# Reshaping an antibody against acyl carrier protein

The binder covers a mostly helical patch of an acyl carrier protein from the Terrabacteria group, where hydrophobic side chains lie among acidic ones. Every structure and binding effect described here is calculated, with nothing measured.

Target: MSLNNYENPELTELRKIVAFALDIDEELVTNEADFVEDLDLDSLMALEVMVTLEKKYQIKLEEQEIKQINCLSNIYELVKTKQGQNAKAS

Starting antibody Fv: VH: QVQLQQSGAEVKKPGESLKISCEASGYIFTKSVIGWVRQMPGKGLEWMGIILPASGLTRYSPPFQGQVTITADRSITTAYLEWSSLKASDTAMYYCARIEPRGGAWLYDPWGQGTLVTVSS VL: DIQMTQSPDSLAVSLGERATINCESSQTLFDSDENVNLLAWYQQKPGQPPKLLISWASTRESGVPDRFSGSGSGTSFTLTISSLQAEDVAVYYCQQALPVEATFGQGTRLEIK

The two are predicted to dock like this:
Amino acid sequence: MSLNNYENPELTELRKIVAFALDIDEELVTNEADFVEDLDLDSLMALEVMVTLEKKYQIKLEEQEIKQINCLSNIYELVKTKQGQNAKAS
Amino acid sequence: QVQLQQSGAEVKKPGESLKISCEASGYIFTKSVIGWVRQMPGKGLEWMGIILPASGLTRYSPPFQGQVTITADRSITTAYLEWSSLKASDTAMYYCARIEPRGGAWLYDPWGQGTLVTVSS
Amino acid sequence: DIQMTQSPDSLAVSLGERATINCESSQTLFDSDENVNLLAWYQQKPGQPPKLLISWASTRESGVPDRFSGSGSGTSFTLTISSLQAEDVAVYYCQQALPVEATFGQGTRLEIK
């Protein structure tokens, strides 16, 4: 069963990217799944997600922002924020 | 059984290049970290840096940044430490170690047997 | 950068006696999320690679004799060998074990008096 009858295409792509970086099925990466509690995320996995996001979205993530890599929704907001910052700096 | 097998001892001259290896077995290579540690003769352990084999991400201790290159080849589960131009001061024992996050800690276990690099005129 | 300082640099202890090695970090190593101290101890015997001895400041790794114990919290830690044996002659290193970057203490050489 799909996640929804319709989902934001940007969120759908992000889900695939995150699931790939975590090496898990996309279906486990629900919008609010807590990566630590629900998916057993550790600091190594968090770094792999960070690197993947930086490459895919051409953004720079700071060490303190790694703590925001705790669910798909928070990553989505983080990426949107960083993309807005890049647009202003150009 | 988790094992790290390092390449054999090297005797080199200043200015020569060198690439030493650390072959991992007994675990999923891409789900751990490999670290490199230098021990100069009679001295302590110096953290050189790490590689995350899944992504190729590296982090170096500042003294080693730009002085060595850490790489990994996932297809043969091997990490490498490389110098483009050796110096006499590179004479040391070099260890690789598997780093596995456990309960928040990044613990070095096991260690390779070490590769002695001797650089002299 | 977290600095790790061991004391003493070397010590000599008679067989069967207690050996005490201290380690101090420039920052707290207590992790409130895991409720543990991120400090490890390693033993390096002559001619051998280091071996992980103690994790989380006080947990003995498998196969480590009961005479080894770790204690301390925050910034100050101690490795104790309650009854020194001949095979305990080694250099002992503490390590701050936070994610990514590692720092080892300078090492403490333990010898038989």

Binder residues are marked HC (heavy chain) or LC (light chain) and numbered sequentially along each; unmarked residues are the target's. Initially, all three HC binding loops touch Leu44. Each step modifies the incumbent, the best design so far.

## HC leucine 52 to glutamate, serine 55 to aspartate, proline 101 to phenylalanine

In CDR-H2, HC Leu52 rests against Leu44, Leu47 and Glu48, and HC Ser55 hydrogen-bonds to Glu48. In CDR-H3, HC Pro101 touches Leu44. What will two acids and an aromatic ring do here?

Predicted binding is much weaker, and no reliable pose emerges. Repulsion from Glu48 is plausible, but the three replacements cannot be judged separately.

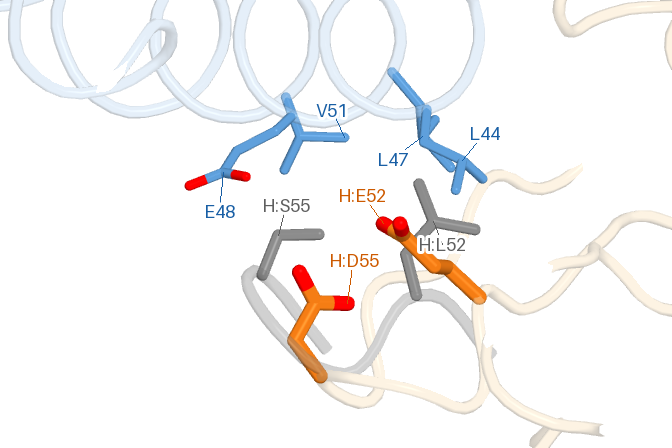
HC leucine 52 to glutamate and serine 55 to aspartate near Leu44, Leu47 and Glu48, with old side chains gray, new ones orange and target residues blue. Throughout, dashed lines are the polar contacts of just the one model drawn; the text follows the consensus of the predictions, so the two can differ.

## HC serine 32 to alanine, alanine 54 to lysine

HC Ser32 in CDR-H1 only grazes Leu44, as HC Ala54 in CDR-H2 does Glu48. How will replacements at these margins fare?

The modelled interface improves, making this the incumbent. HC Ala32 remains marginal, but HC Lys54 lies against Phe20, Ala21 and Glu48 and hydrogen-bonds to the Phe20 backbone. Its own backbone and that of HC Ser55 bond to Glu48. Lysine's reach probably helps, though it is not tested alone.

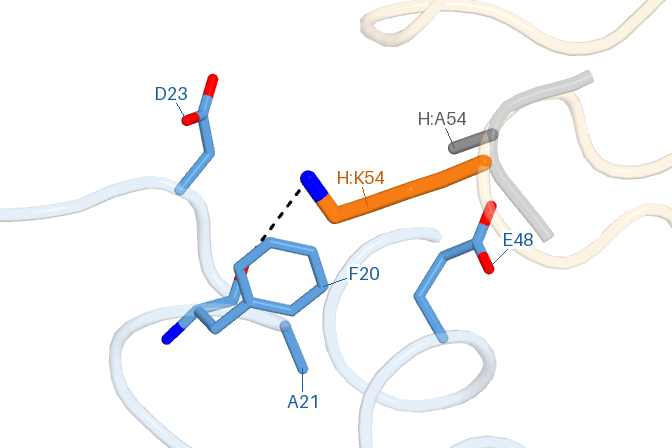
HC alanine 54 to lysine, with Phe20, Ala21, Asp23 and Glu48.

## HC proline 101 to tyrosine

HC Pro101 sits against Asp42 and Leu44. What happens when tyrosine takes its place?

The design is expected to be a much weaker binder and cannot be placed with confidence. The large ring may not fit the present binding arrangement.

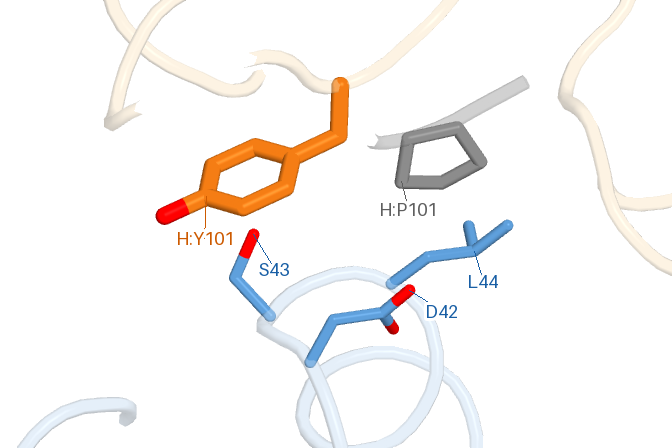
HC proline 101 to tyrosine, with Asp42, Ser43 and Leu44.

## HC proline 101 to tyrosine; LC proline 99 to leucine, valine 100 to isoleucine

In CDR-L3, LC Pro99 contacts Ser43 and LC Val100 brushes Leu47. What if both grow while tyrosine again replaces the proline beside Asp42 and Leu44?

Predicted binding is stronger, and all three replacements are kept. The pose shifts: HC Tyr101 hydrogen-bonds to Ser43, LC Leu99 meets Glu63, and LC Ile100 touches Leu47 and Glu63, bonding to the latter through its backbone. CDR-H2 gains contacts with Val51 and Thr52, while Leu44 trades HC Val33 and HC Leu52 for HC Pro53. Given the previous step, the LC pair seems to permit a pose that accommodates tyrosine.

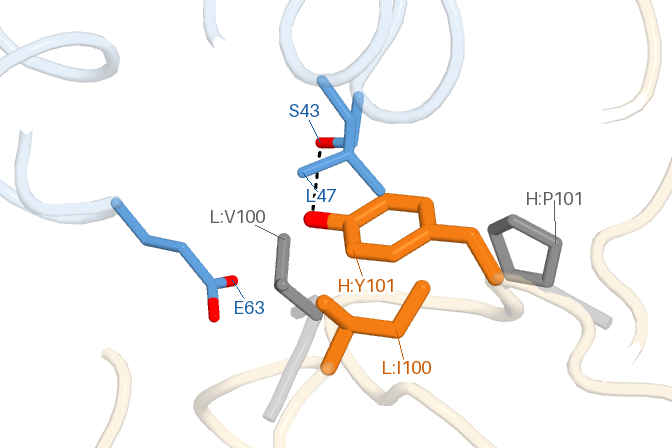
HC proline 101 to tyrosine and LC valine 100 to isoleucine near Ser43, Leu47 and Glu63, with the old binder overlaid on the new pose.

## LC isoleucine 100 to methionine

LC Ile100 now spans Leu47 and Glu63. Will another hydrophobic residue, methionine, serve?

The modelled interaction gets much weaker, leaving no trustworthy pose. The site may prefer a compact, branched side chain to a long, flexible one.

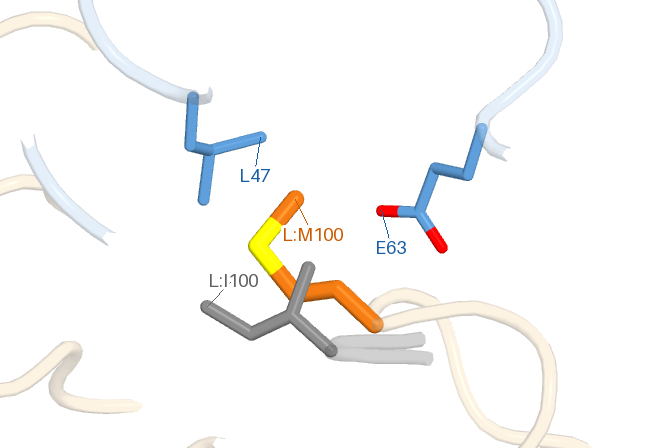
LC isoleucine 100 to methionine, with Leu47 and Glu63.

## HC tryptophan 106 to histidine; LC isoleucine 100 to threonine

HC Trp106 in CDR-H3 covers Ser43 and Leu47, while LC Ile100 contacts Leu47 and Glu63. How do smaller, more polar residues compare?

The modelled interface deteriorates. HC His106 hydrogen-bonds to Ser43 but leaves Leu47, and LC Thr100 adds a bond to Glu63. Elsewhere, HC Lys54 loses Phe20 and LC Glu101 approaches the like-charged Glu63. The new bonds apparently cannot offset lost packing and repulsion.

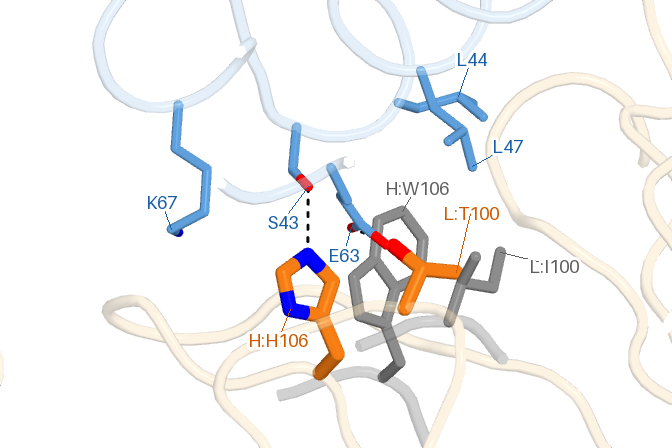
HC tryptophan 106 to histidine and LC isoleucine 100 to threonine, with Ser43, Leu47 and Glu63.

## HC leucine 57 to phenylalanine; LC phenylalanine 30 to leucine, leucine 99 to glutamate

HC Leu57 in CDR-H2 lies across Val51, Thr52 and Lys55. LC Leu99 touches Glu63, and LC Phe30 in CDR-L1 has no lasting partner. What comes of replacing all three?

This variant is predicted to bind far more weakly. HC Phe57 retains only Val51, neither new LC residue engages the target, and hydrogen bonds to Leu61 and Glu63 disappear. An ill-fitting ring and an acid facing Glu63 could both contribute.

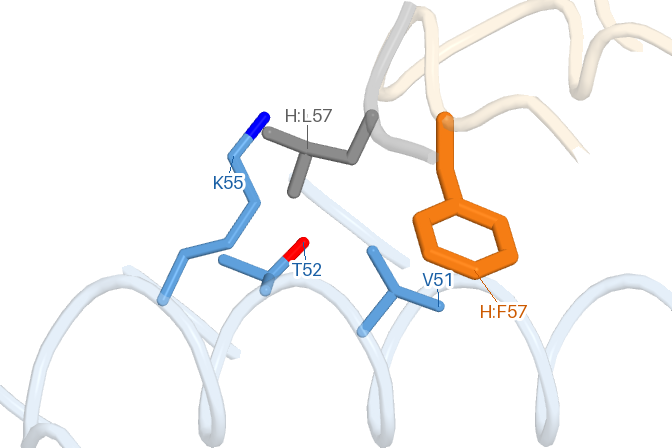
HC leucine 57 to phenylalanine, with Val51, Thr52 and Lys55.

## LC valine 36 to isoleucine

LC Val36 in CDR-L1 makes no persistent contact with the target. Does an extra carbon matter?

Predicted binding is essentially unchanged, so the incumbent stays. Isoleucine also finds no partner, which probably explains the result.

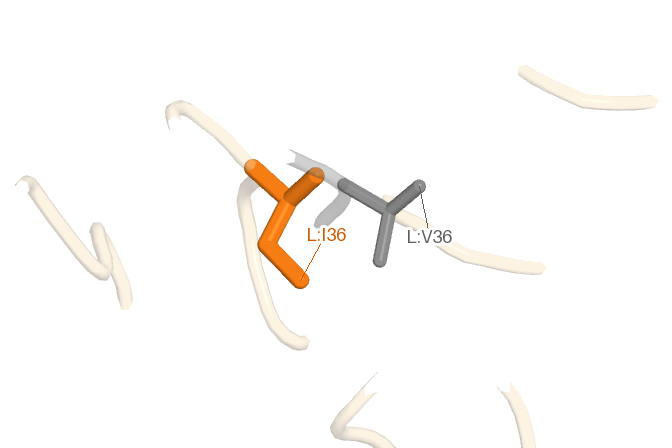
LC valine 36 to isoleucine, with no target residue near enough to draw.

## HC lysine 54 to leucine, tryptophan 106 to tyrosine

HC Lys54 currently contacts Phe20, bonds to its backbone and forms a salt bridge with Asp23. HC Trp106 covers Ser43 and Leu47. What do leucine and tyrosine offer instead?

The modelled interaction gets much weaker. HC Leu54 keeps only the backbone bond to Glu48. HC Tyr106 touches Leu47 and bonds to Glu63 but leaves Ser43, and LC Glu101 again nears Glu63. Losing lysine's charged tip is a likely cost, though the tyrosine may share the blame.

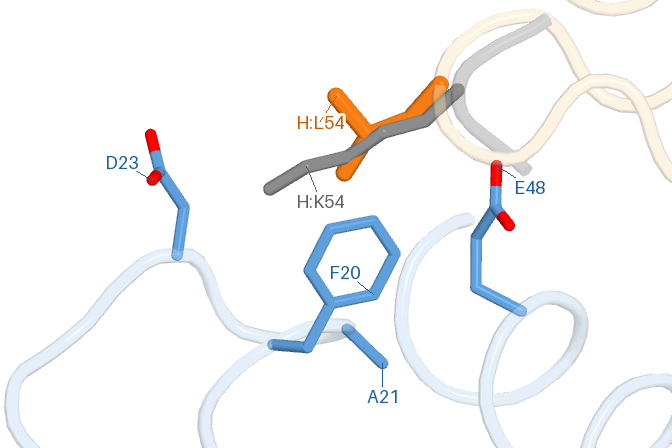
HC lysine 54 to leucine, with Phe20, Ala21, Asp23 and Glu48.

## HC alanine 105 to asparagine; LC leucine 99 to valine, isoleucine 100 to valine

HC Ala105 in CDR-H3 lacks a regular partner. Both LC residues touch Glu63, and LC Ile100 also meets Leu47. What follows from adding an amide and trimming the LC pair?

The modelled interface is about as good as before, and the incumbent remains. HC Asn105 stays unengaged, while the valines between them preserve contact with Leu47 and Glu63, including the backbone bond. Smaller branched residues seem sufficient.

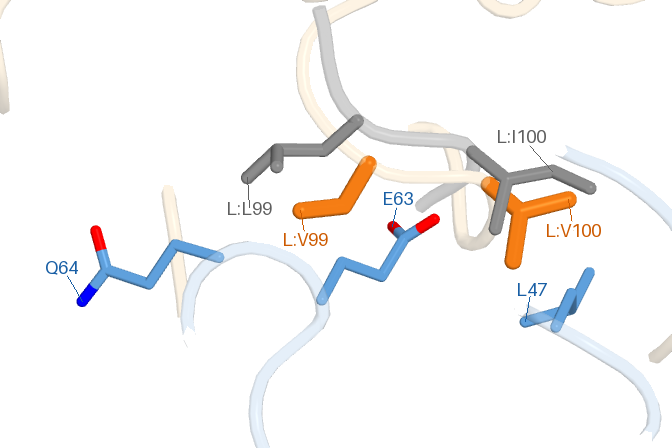
LC leucine 99 to valine and isoleucine 100 to valine, with Leu47, Glu63 and Gln64.

## HC tyrosine 101 to phenylalanine; LC leucine 99 to isoleucine, isoleucine 100 to valine

HC Tyr101 hydrogen-bonds to Ser43. What if its hydroxyl goes while the LC pair on Leu47 and Glu63 changes shape?

Predicted binding holds level, and nothing is adopted. HC Phe101 still rests on Ser43, LC Ile99 meets Glu63, and LC Val100 keeps Leu47 and the backbone bond. The hydroxyl appears dispensable.

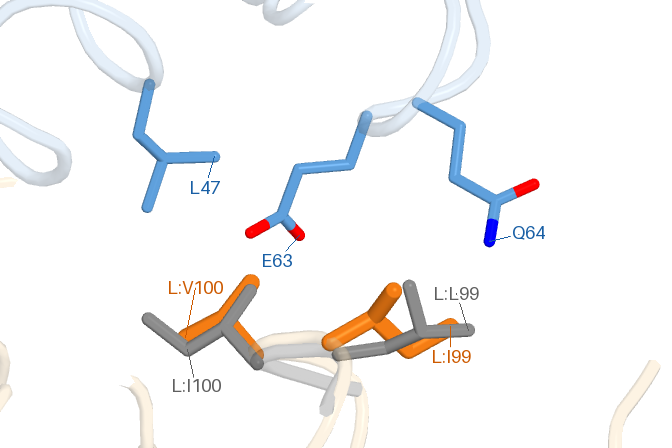
LC leucine 99 to isoleucine and isoleucine 100 to valine, with Leu47, Glu63 and Gln64.

## LC alanine 97 to glycine

LC Ala97 in CDR-L3 has no stable target contact. How does the more flexible glycine fare?

Expected binding is much the same, so the incumbent stands. Glycine is equally unengaged. HC Lys54 exchanges its bond to Phe20 for contact with Ala21, apparently an even trade.

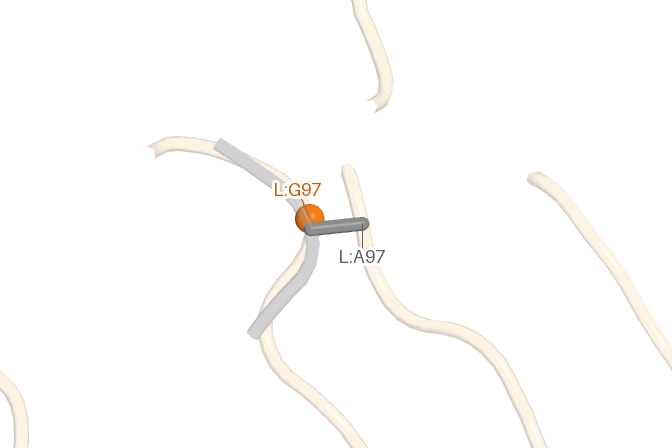
LC alanine 97 to glycine, with no target residue close enough to show.

## HC threonine 58 to serine

HC Thr58 in CDR-H2 only skims Val51 and Lys55. Does removing its methyl group register?

The design is predicted to bind more tightly and becomes the incumbent. The contacts do not explain why: serine touches just as lightly, and HC Lys54 makes the same exchange that brought no gain in the previous step.

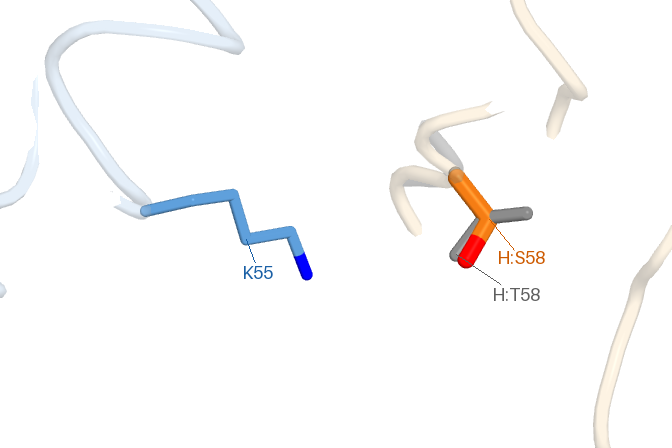
HC threonine 58 to serine, with Lys55.

## HC serine 55 to leucine, leucine 57 to valine

HC Ser55 bonds to Glu48 through both side chain and backbone, and HC Leu57 spans Val51, Thr52 and Lys55. What happens when the first grows and the second shrinks?

Predicted binding is weaker. HC Leu55 touches Phe20 and Glu48 but keeps only the backbone bond, while HC Val57 misses Thr52. Either loss might outweigh the added packing.

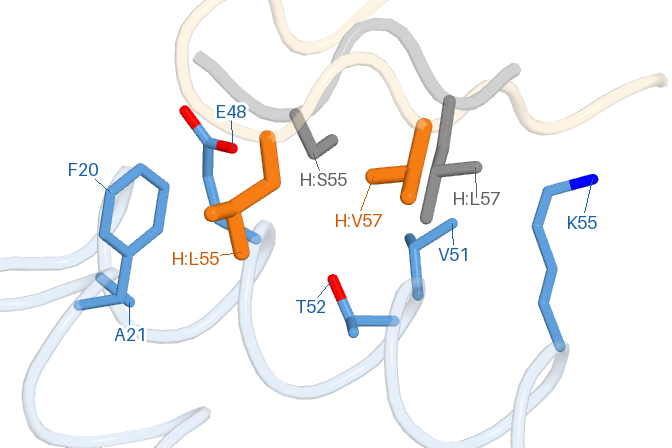
HC serine 55 to leucine and leucine 57 to valine, with Phe20, Glu48, Val51, Thr52 and Lys55.

## HC alanine 32 to lysine, arginine 59 to tyrosine

HC Ala32 grazes Leu44. HC Arg59 in CDR-H2 lies along Met50 and Val51, forms a salt bridge with Glu54 and bonds to the Leu61 backbone. How do lysine and tyrosine compare?

This is expected to be a weaker binder. HC Lys32 finds no lasting partner. HC Tyr59 preserves the packing and bonds to Lys60, but gives up Glu54 and Leu61, probably the main cost.

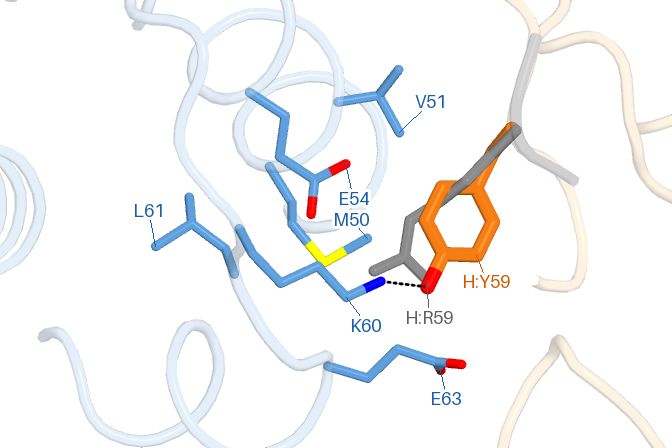
HC arginine 59 to tyrosine, with Met50, Val51, Glu54, Lys60 and Leu61.

## What this target wants

The best design is the incumbent formed by HC threonine 58 to serine, which also carries HC Ala32, HC Lys54, HC Tyr101, LC Leu99 and LC Ile100. Its predicted binding is much stronger than the starting design's, with moderate confidence in the modelled interface.

Final design: VH: QVQLQQSGAEVKKPGESLKISCEASGYIFTKAVIGWVRQMPGKGLEWMGIILPKSGLSRYSPPFQGQVTITADRSITTAYLEWSSLKASDTAMYYCARIEYRGGAWLYDPWGQGTLVTVSS VL: DIQMTQSPDSLAVSLGERATINCESSQTLFDSDENVNLLAWYQQKPGQPPKLLISWASTRESGVPDRFSGSGSGTSFTLTISSLQAEDVAVYYCQQALLIEATFGQGTRLEIK

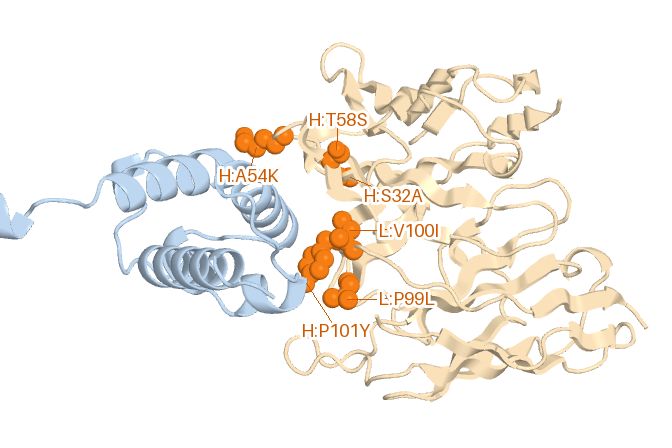
The final complex, with the target pale blue, the binder pale orange and replaced side chains as orange spheres.

The predictions favor an interface led by CDR-H2. Aliphatic HC Leu52 and HC Leu57 cover the helix around Val51, while small, polar HC Ser55 bonds to Glu48. Long, positive side chains reach outward, HC Lys54 toward Phe20 and Glu48, and HC Arg59 toward Glu54. Serine is preferred to threonine at HC 58, for unclear reasons.

Around Ser43, they favor HC Trp106 and an aromatic ring at HC 101, provided that branched hydrophobic residues occupy LC 99 and 100, beside Leu47 and Glu63. They argue against methionine at LC 100. More tentatively, since these replacements come in groups, they discourage placing acids near Glu48 or Glu63 and trading CDR-H2's polar contacts for hydrophobic bulk.